A lone cysteine, set in a helix near a stretch of strand, marks the site considered here. It belongs to a DUF6894 domain-containing protein from Microvirga, and the binder is a nanobody (VHH). All structures and outcomes come from computational prediction rather than measurement, so real binding may differ.

Target sequence, possibly one domain of the protein: MPRFYFHIRNGDAFEDRDPEGEDLFDLEDACAEALDVARDFWKDWPHAEIGMAVEVVDEVGQTVLTVPFAAAVDPHSR

Starting nanobody: QVQLQESGGGLVQAGGSLRLSCAASGSTSNIELMGWYRQAPGKQREFVAISIGDVPLYAGSVKGRFTISRDNAKNTVYLQMNSLEPEDTAVYYCNVIINNIAYWGQGTQVTVSA

The two are predicted to dock like this:
Amino acid sequence: MPRFYFHIRNGDAFEDRDPEGEDLFDLEDACAEALDVARDFWKDWPHAEIGMAVEVVDEVGQTVLTVPFAAAVDPHSR
Amino acid sequence: QVQLQESGGGLVQAGGSLRLSCAASGSTSNIELMGWYRQAPGKQREFVAISIGDVPLYAGSVKGRFTISRDNAKNTVYLQMNSLEPEDTAVYYCNVIINNIAYWGQGTQVTVSA
Repeated sequence: MPRFYFHIRNGDAFEDRDPEGEDLFDLEDACAEALDVARDFWKDWPHAEIGMAVEVVDEVGQTVLTVPFAAAVDPHSR
Repeated sequence: QVQLQESGGGLVQAGGSLRLSCAASGSTSNIELMGWYRQAPGKQREFVAISIGDVPLYAGSVKGRFTISRDNAKNTVYLQMNSLEPEDTAVYYCNVIINNIAYWGQGTQVTVSA
């Protein structure tokens, strides 16, 4: 079962790095998790910005998916 | 400076099919995401299908029945909806993300009769 890491990016910089990762079945599961990560970060961190994204990284450090916060949250409903 | 034109909704019997389309026009360089969300009366808007790059992703309730596709030359996203059930009845919204800005369509009604 592949492991994916869910980092928070703002442009070229990381806002938060995921040191543990999660074992998930495939990219579809990883995207669903990335949407949840974005929603949780938006809810828990009042300085979260809509321009942020969840960068999903595999075990060898390759970025396999970038999920913008705009896919998970509506900035007008905060 | 982005306009979304949705079409393809309507009334259909259970078991039937519909194809939604959404064309983006205006300042559409570097579309990051195109997708479909839906909202039934009295419920929250929910994810249906999105395409991030070339990766299609589906909500569990529609996986196997719905197919998202894109025509990048026309900046158009499609949702092929097969084996429709009354529970699929909702307003379907197109979503497009360009340069971290989300654009939403006005919504198109899909009604599936028993």

Residues are numbered sequentially along each chain, not by an antibody scheme. Each trial mutates the template, meaning the best design so far.

Trial 1 makes L33Y in the nanobody's CDR1. The starting design has no reliable pose on the target, so Leu33 has no known partners. If L33Y goes ahead, the template is predicted to remain the better binder. The tyrosine variant also lacks a reliable pose, leaving no contacts to explain the difference, and leucine stays.

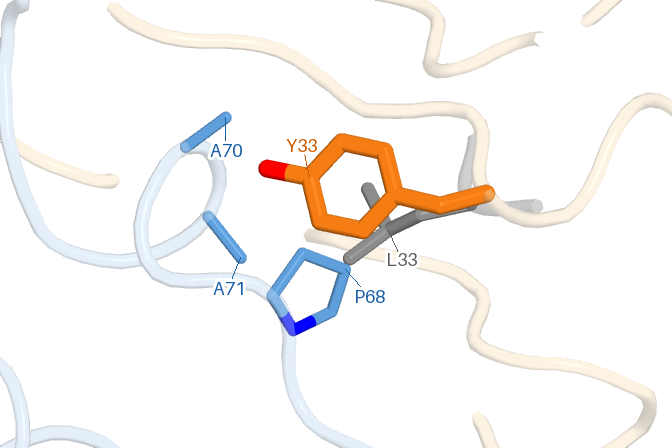
L33Y near target Pro68, Ala70 and Ala71, with the old side chain in gray, the new one in orange and target residues in blue. Dashes in these pictures mark polar contacts in a single prediction; the discussion ignores those that don't recur across predictions.

Trial 2 combines T28V+Y58P, in CDR1 and CDR2 respectively, where neither old residue can be placed against the target. This variant may well bind more tightly than the template, according to the prediction. A pose emerges in which Pro58 rests against Glu28 of the target's helix, while the nanobody's Val28 makes no consistent contact. Proline could help by stiffening its loop, but the credit cannot be divided between the mutations. Both are carried forward.

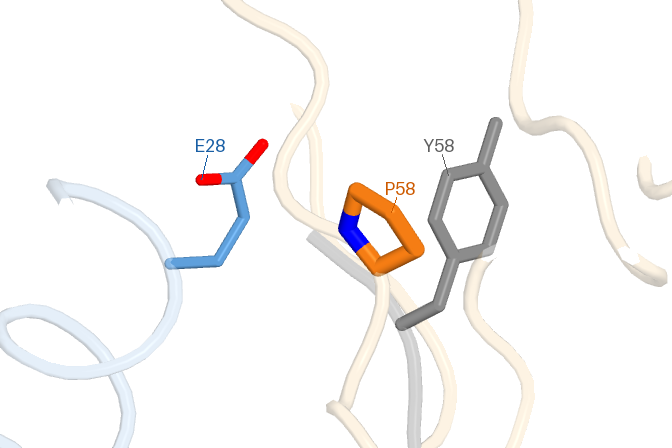
Y58P beside target Glu28.

Trial 3 makes I101V in CDR3, where Ile101 has no steady partner on the target. The modeled complex suggests that binding is essentially unchanged. Valine, one carbon smaller, finds no partner either, so the trimming probably costs nothing at the interface. The template keeps isoleucine.

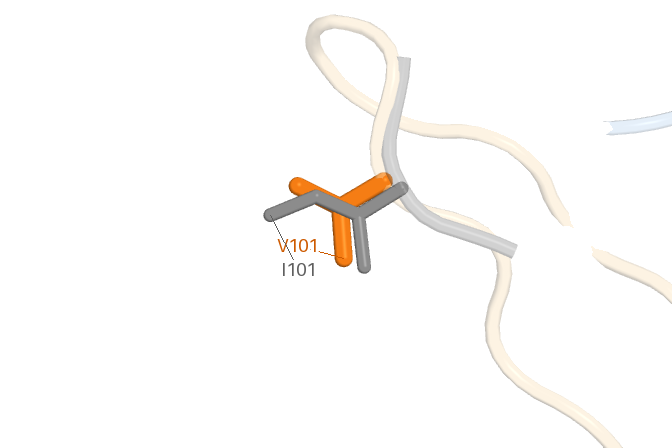
I101V, with no target residue near enough to be drawn.

Trial 4 pairs L57I+I98V. Leu57, in CDR2, lies against target Leu27, Glu28, Cys31 and Leu65, whereas Ile98, in CDR3, makes no lasting contact. Compared with the template, the variant shows about the same predicted affinity. Ile57 keeps the leucine's partners except Leu27, Val98 stays uninvolved, and the nanobody's Phe47 leaves target Ala32. This pose appears to tolerate the two conservative changes together, but neither is kept.

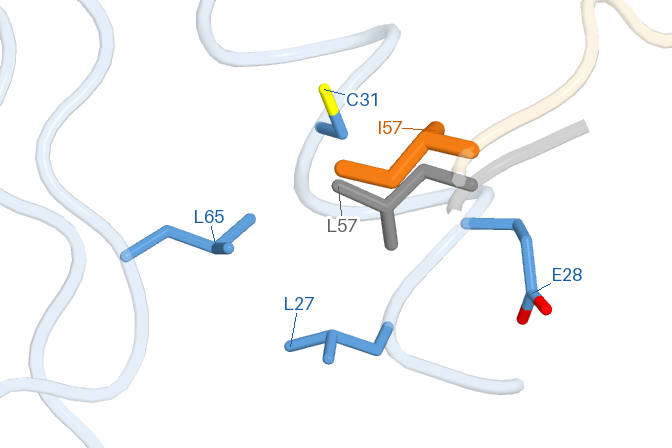
L57I among target Leu27, Glu28, Cys31 and Leu65.

Trial 5 makes I50H in CDR2, where the nanobody's Ile50 touches target Cys31. If the mutation goes ahead, the template is expected to be the stronger binder. With histidine, the nanobody no longer settles into a dependable pose. A flat, polar ring is plausibly a poor substitute for an aliphatic side chain beside the largely nonpolar cysteine. Isoleucine stays.

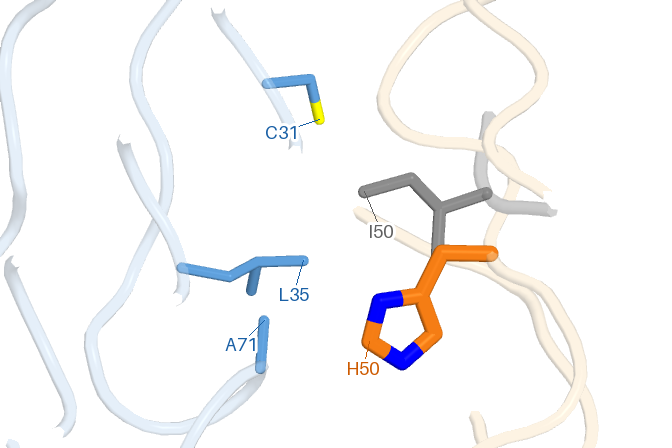
I50H near target Cys31, Leu35 and Ala71.

Trial 6 makes P58R, replacing the proline that leans on target Glu28. Taken alone, this variant may well bind more tightly than the template in the model. Arg58 forms a salt bridge with Glu28 and a hydrogen bond to it through its backbone. Proline has neither a charge nor a backbone NH, so this pairing is a likely source of the gain.

The rest of the interface shifts as well. The nanobody's Glu32 takes over target Pro68 from Leu33, which moves to Ala71, and its Ile52 reaches target Leu65. Its Tyr37 loses a hydrogen bond to the Ala71 backbone, and its Phe47 leaves target Ala32. P58R enters the template.

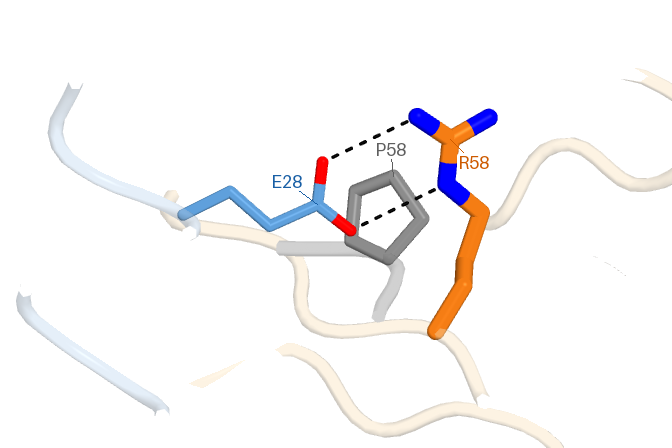
P58R beside target Glu28.

Trial 7 returns to L57I, this time by itself. In the present template, Leu57 sits against target Cys31 and Ala32. The modeled complex suggests that the mutation greatly loosens binding. Ile57 touches Glu28 and Cys31 but not Ala32. Elsewhere, the nanobody's Glu32, Leu33 and Val55 come away from target Pro68, Ala71 and Leu27, respectively. New contacts from its Tyr37, Phe47 and Lys63 to the target's Ala71 backbone, Leu35 and Glu28 evidently do not compensate.

Isoleucine branches closer to the backbone than leucine, which may suit this pose less well than that of trial 4. A mutation tolerated in one setting can be costly in another. Leucine stays.

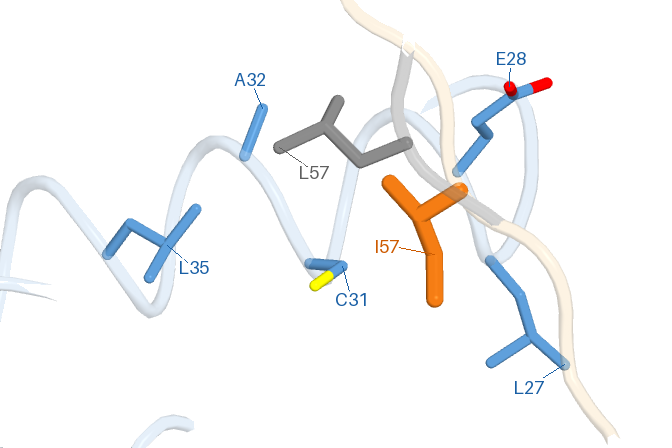
L57I among target Leu27, Glu28, Cys31, Ala32 and Leu35.

Trial 8 combines I52T+P56R in CDR2. Ile52 nestles against target Cys31, Leu65 and Val67, while Pro56 only grazes Glu28. Relative to the template, the variant shows a large loss of predicted affinity. No trustworthy pose remains. Threonine puts a hydroxyl into a nonpolar patch, and removing proline may relax the loop. Either could be responsible, and both are dropped.

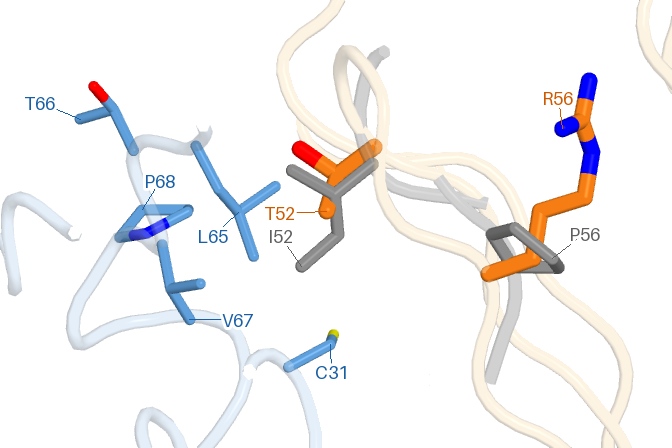
I52T+P56R laid onto the template's pose, near target Cys31, Leu65, Thr66, Val67 and Pro68.

Trial 9 makes E32Q in CDR1, where the nanobody's Glu32 lies against target Pro68. If E32Q goes ahead, the template is predicted to be outperformed. Gln32 touches the same proline, so the contacts do not explain the gain. Glutamine keeps glutamate's size while shedding its charge, which may be welcome beside a nonpolar ring and on a target rich in acidic residues. The mutation is carried forward.

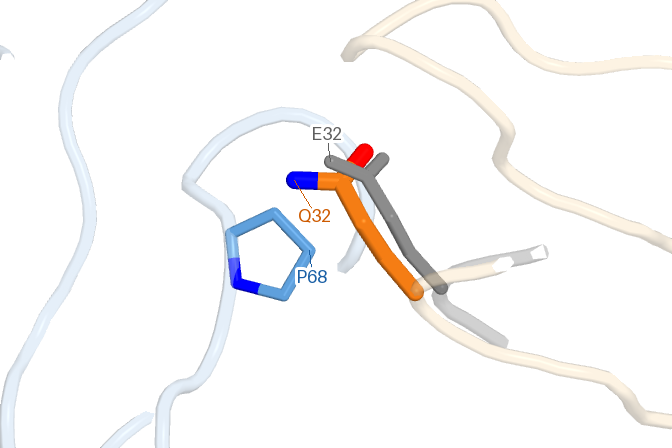
E32Q beside target Pro68.

Trial 10 makes L57N, at a leucine that now touches target Glu28, Cys31 and Ala32. On its own, the variant may well bind far less tightly than the template, the model indicates. Asn57 retains only Cys31. Asparagine branches where leucine does but is polar, so it probably covers this face of the helix poorly. Together with trial 7, this suggests that both shape and nonpolar character matter in the present pose. Leucine stays.

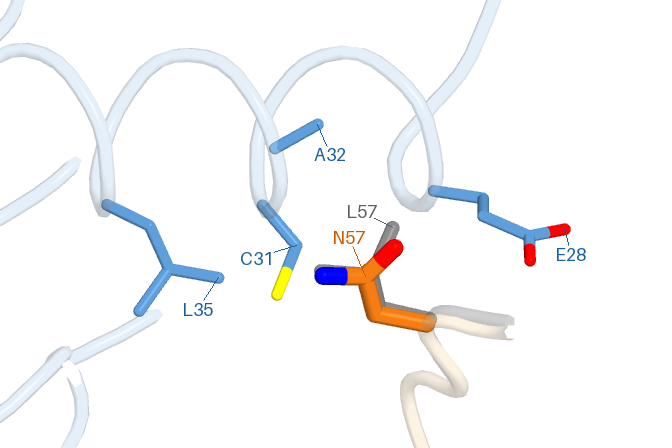
L57N near target Glu28, Cys31, Ala32 and Leu35.

Trial 11 makes L33R in CDR1, where Leu33 rests on target Ala71. The modeled complex suggests that the mutation tightens binding. Arg33 still lies against Ala71 and also hydrogen bonds to its backbone. In addition, the nanobody's Ile52 reaches target Leu35, and its Asn100, in CDR3, meets target Ile50 and Ala70. Arginine offers a hydrocarbon stem for packing and a polar tip that leucine lacks, and the gain may reflect both that combination and the wider interface. L33R joins the template.

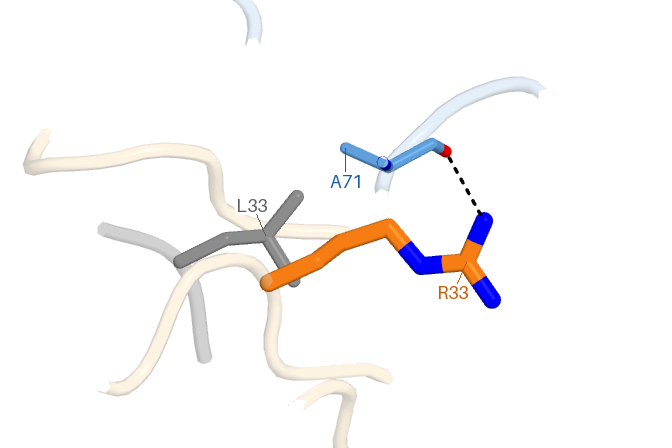
L33R beside target Ala71.

Trial 12 makes I52P. The nanobody's Ile52 now spans the target's helix and strand, touching Cys31 and Leu35 on one and Leu65 and Val67 on the other. Against the template, the variant shows a steep drop in computed affinity. The model can no longer place the nanobody with confidence. Proline probably cannot reach across this patch, and it may also distort the CDR2 backbone. Isoleucine stays.

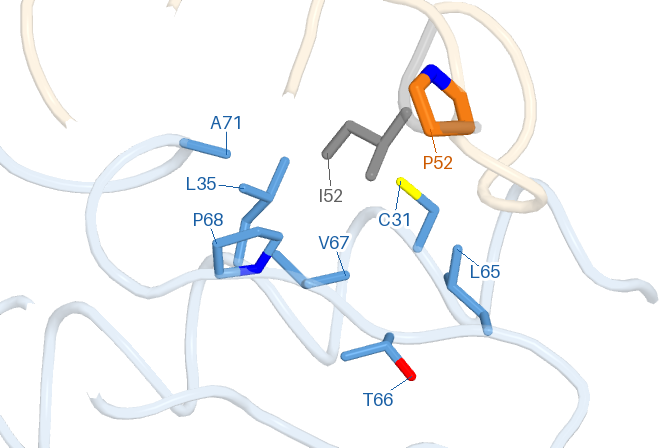
I52P laid onto the template's pose, with target residues including Cys31, Leu35, Leu65 and Val67.

Trial 13 makes Q32R, replacing the glutamine that touches target Pro68. If Q32R goes ahead, the template is expected to be the better binder by a wide margin. The variant has no reliable pose. Positive charge is therefore no general recipe for this acidic target. Arginine may be too long for the space beside Pro68, or its charge may find no partner there. Glutamine stays.

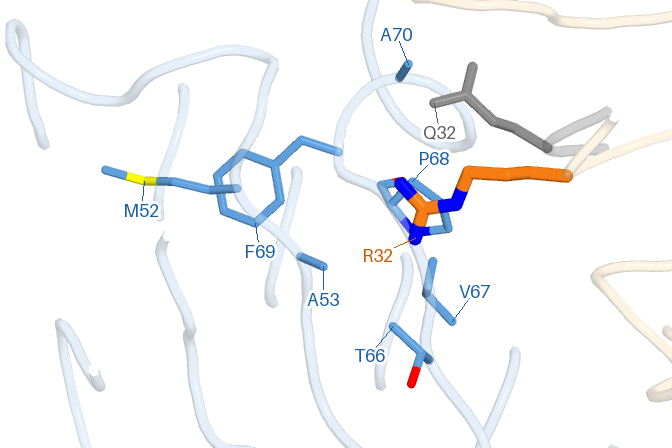
Q32R laid onto the template's pose, with target residues including Met52, Val67, Pro68 and Phe69.

Trial 14 pairs I50A+L57W in CDR2. The nanobody's Ile50 just brushes target Leu35, while Leu57 lies on target Cys31 and Ala32. This variant may well bind much less tightly than the template, by the model's estimate. Its placement on the target becomes uncertain. Tryptophan could crowd the helix, and alanine could leave a gap beneath the loop, but the trial cannot separate these effects. Neither mutation is kept.

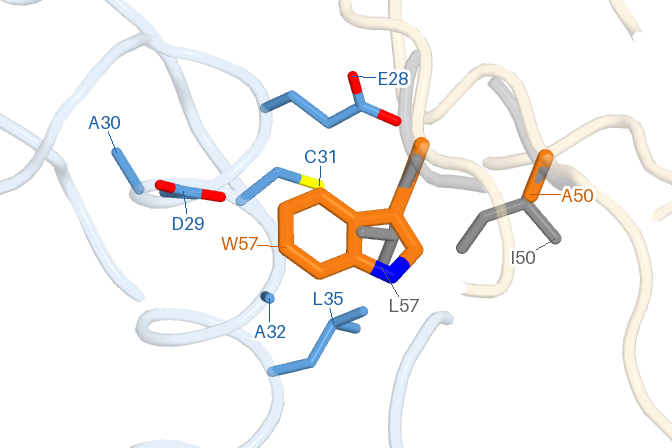
I50A+L57W laid onto the template's pose, with target residues including Glu28, Cys31, Ala32 and Leu35.

Trial 15 makes I52W, at the isoleucine lodged among target Cys31, Leu35, Leu65 and Val67. The modeled complex suggests that binding loosens sharply. No convincing pose is found. Tryptophan is hydrophobic, but its broad, rigid rings probably do not fit between helix and strand. Read alongside the proline and threonine variants, this points to a need for a medium-sized aliphatic side chain. Isoleucine stays.

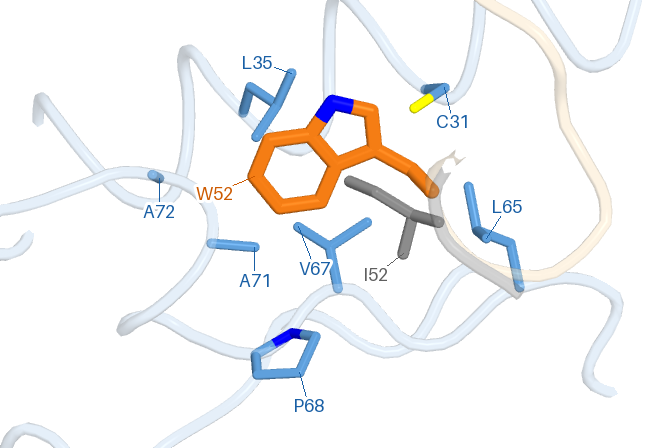
I52W laid onto the template's pose, with target residues including Cys31, Leu35, Leu65 and Val67.

Trial 16 makes R58P, at the arginine that holds target Glu28 by a salt bridge and a backbone hydrogen bond. In comparison to the template, the variant shows a large loss of predicted affinity. It no longer adopts a well-defined pose. Although proline supported a pose in an earlier design, the result agrees with trial 6 and suggests that the present interface depends on the pairing with Glu28. Arginine stays.

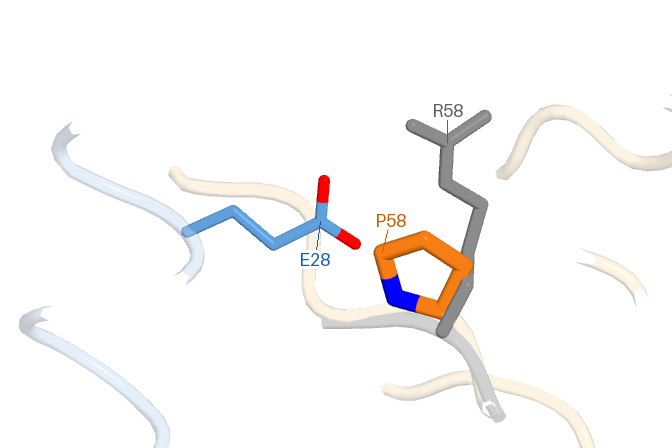
R58P laid onto the template's pose, beside target Glu28.

Trial 17 makes R33K, where Arg33 touches target Ala71 and hydrogen bonds to its backbone. If R33K goes ahead, the template is predicted to remain the stronger binder. Lys33 keeps both interactions and the positive charge, so the contacts alone do not account for the loss. Arginine's flat guanidinium group may offer better hydrogen bond geometry or more surface than lysine's small amine. The template keeps arginine.

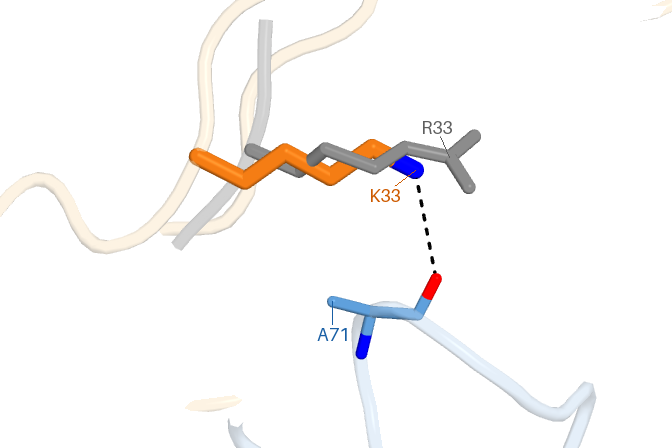
R33K beside target Ala71.

Trial 18 makes V55F in CDR2, where Val55 tucks against target Leu27 and Leu65. Taken alone, the variant may well bind far less tightly than the template in the prediction. A dependable pose is lost. Phenylalanine is nonpolar like valine, so size is the likelier problem, with too little room for a ring beside the two leucines. Valine stays.

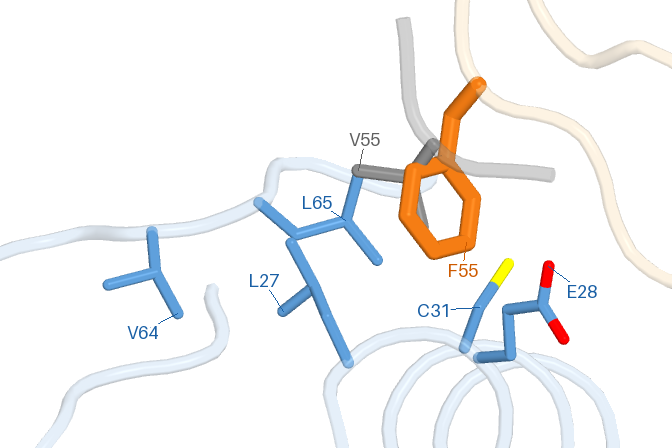
V55F near target Leu27, Glu28, Cys31, Val64 and Leu65.

The best design overall is the one from trial 11, which differs from the start by T28V+E32Q+L33R+Y58R. It is predicted to bind far better than the starting nanobody, and its interface is modeled with confidence.

Final nanobody: QVQLQESGGGLVQAGGSLRLSCAASGSVSNIQRMGWYRQAPGKQREFVAISIGDVPLRAGSVKGRFTISRDNAKNTVYLQMNSLEPEDTAVYYCNVIINNIAYWGQGTQVTVSA

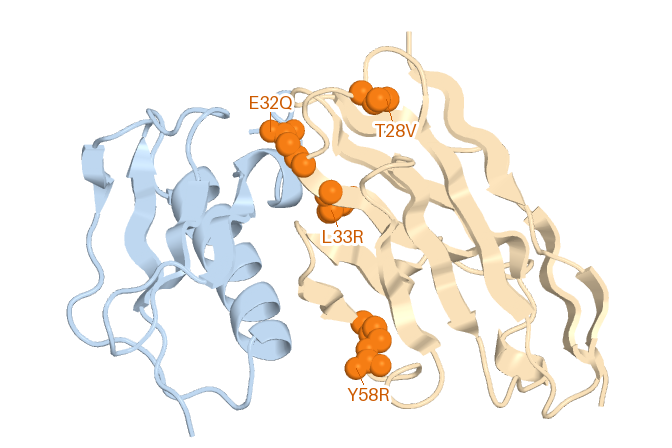
The whole final complex, with the target in pale blue, the nanobody in pale orange and the side chains that differ from the start as orange spheres.

For this target, the predictions favor a closely fitted aliphatic center, supplied by CDR2. The nanobody's Ile52 covers target Cys31, Leu35, Leu65 and Val67, its Val55 meets Leu27 and Leu65, and its Leu57 lies on Cys31 and Ala32. Around that center, they favor arginine at nanobody position 58 to pair with target Glu28, arginine at 33 to reach the Ala71 backbone, and neutral glutamine at 32 beside Pro68. CDR3 completes the interface, with Ile97 on target Ala70 and Asn100 on target Ile50 and Ala70, although neither position is tested by mutation.

In the nanobody, the predictions argue against bulky aromatics at 52 and 55, proline at 52 or in place of Arg58, histidine at 50, and asparagine or, in this pose, isoleucine at 57. They also disfavor either charged residue tried at 32, and lysine in place of Arg33. What they favor is nonpolar side chains of matching size in the middle, with positive charge placed where the target offers it a specific partner.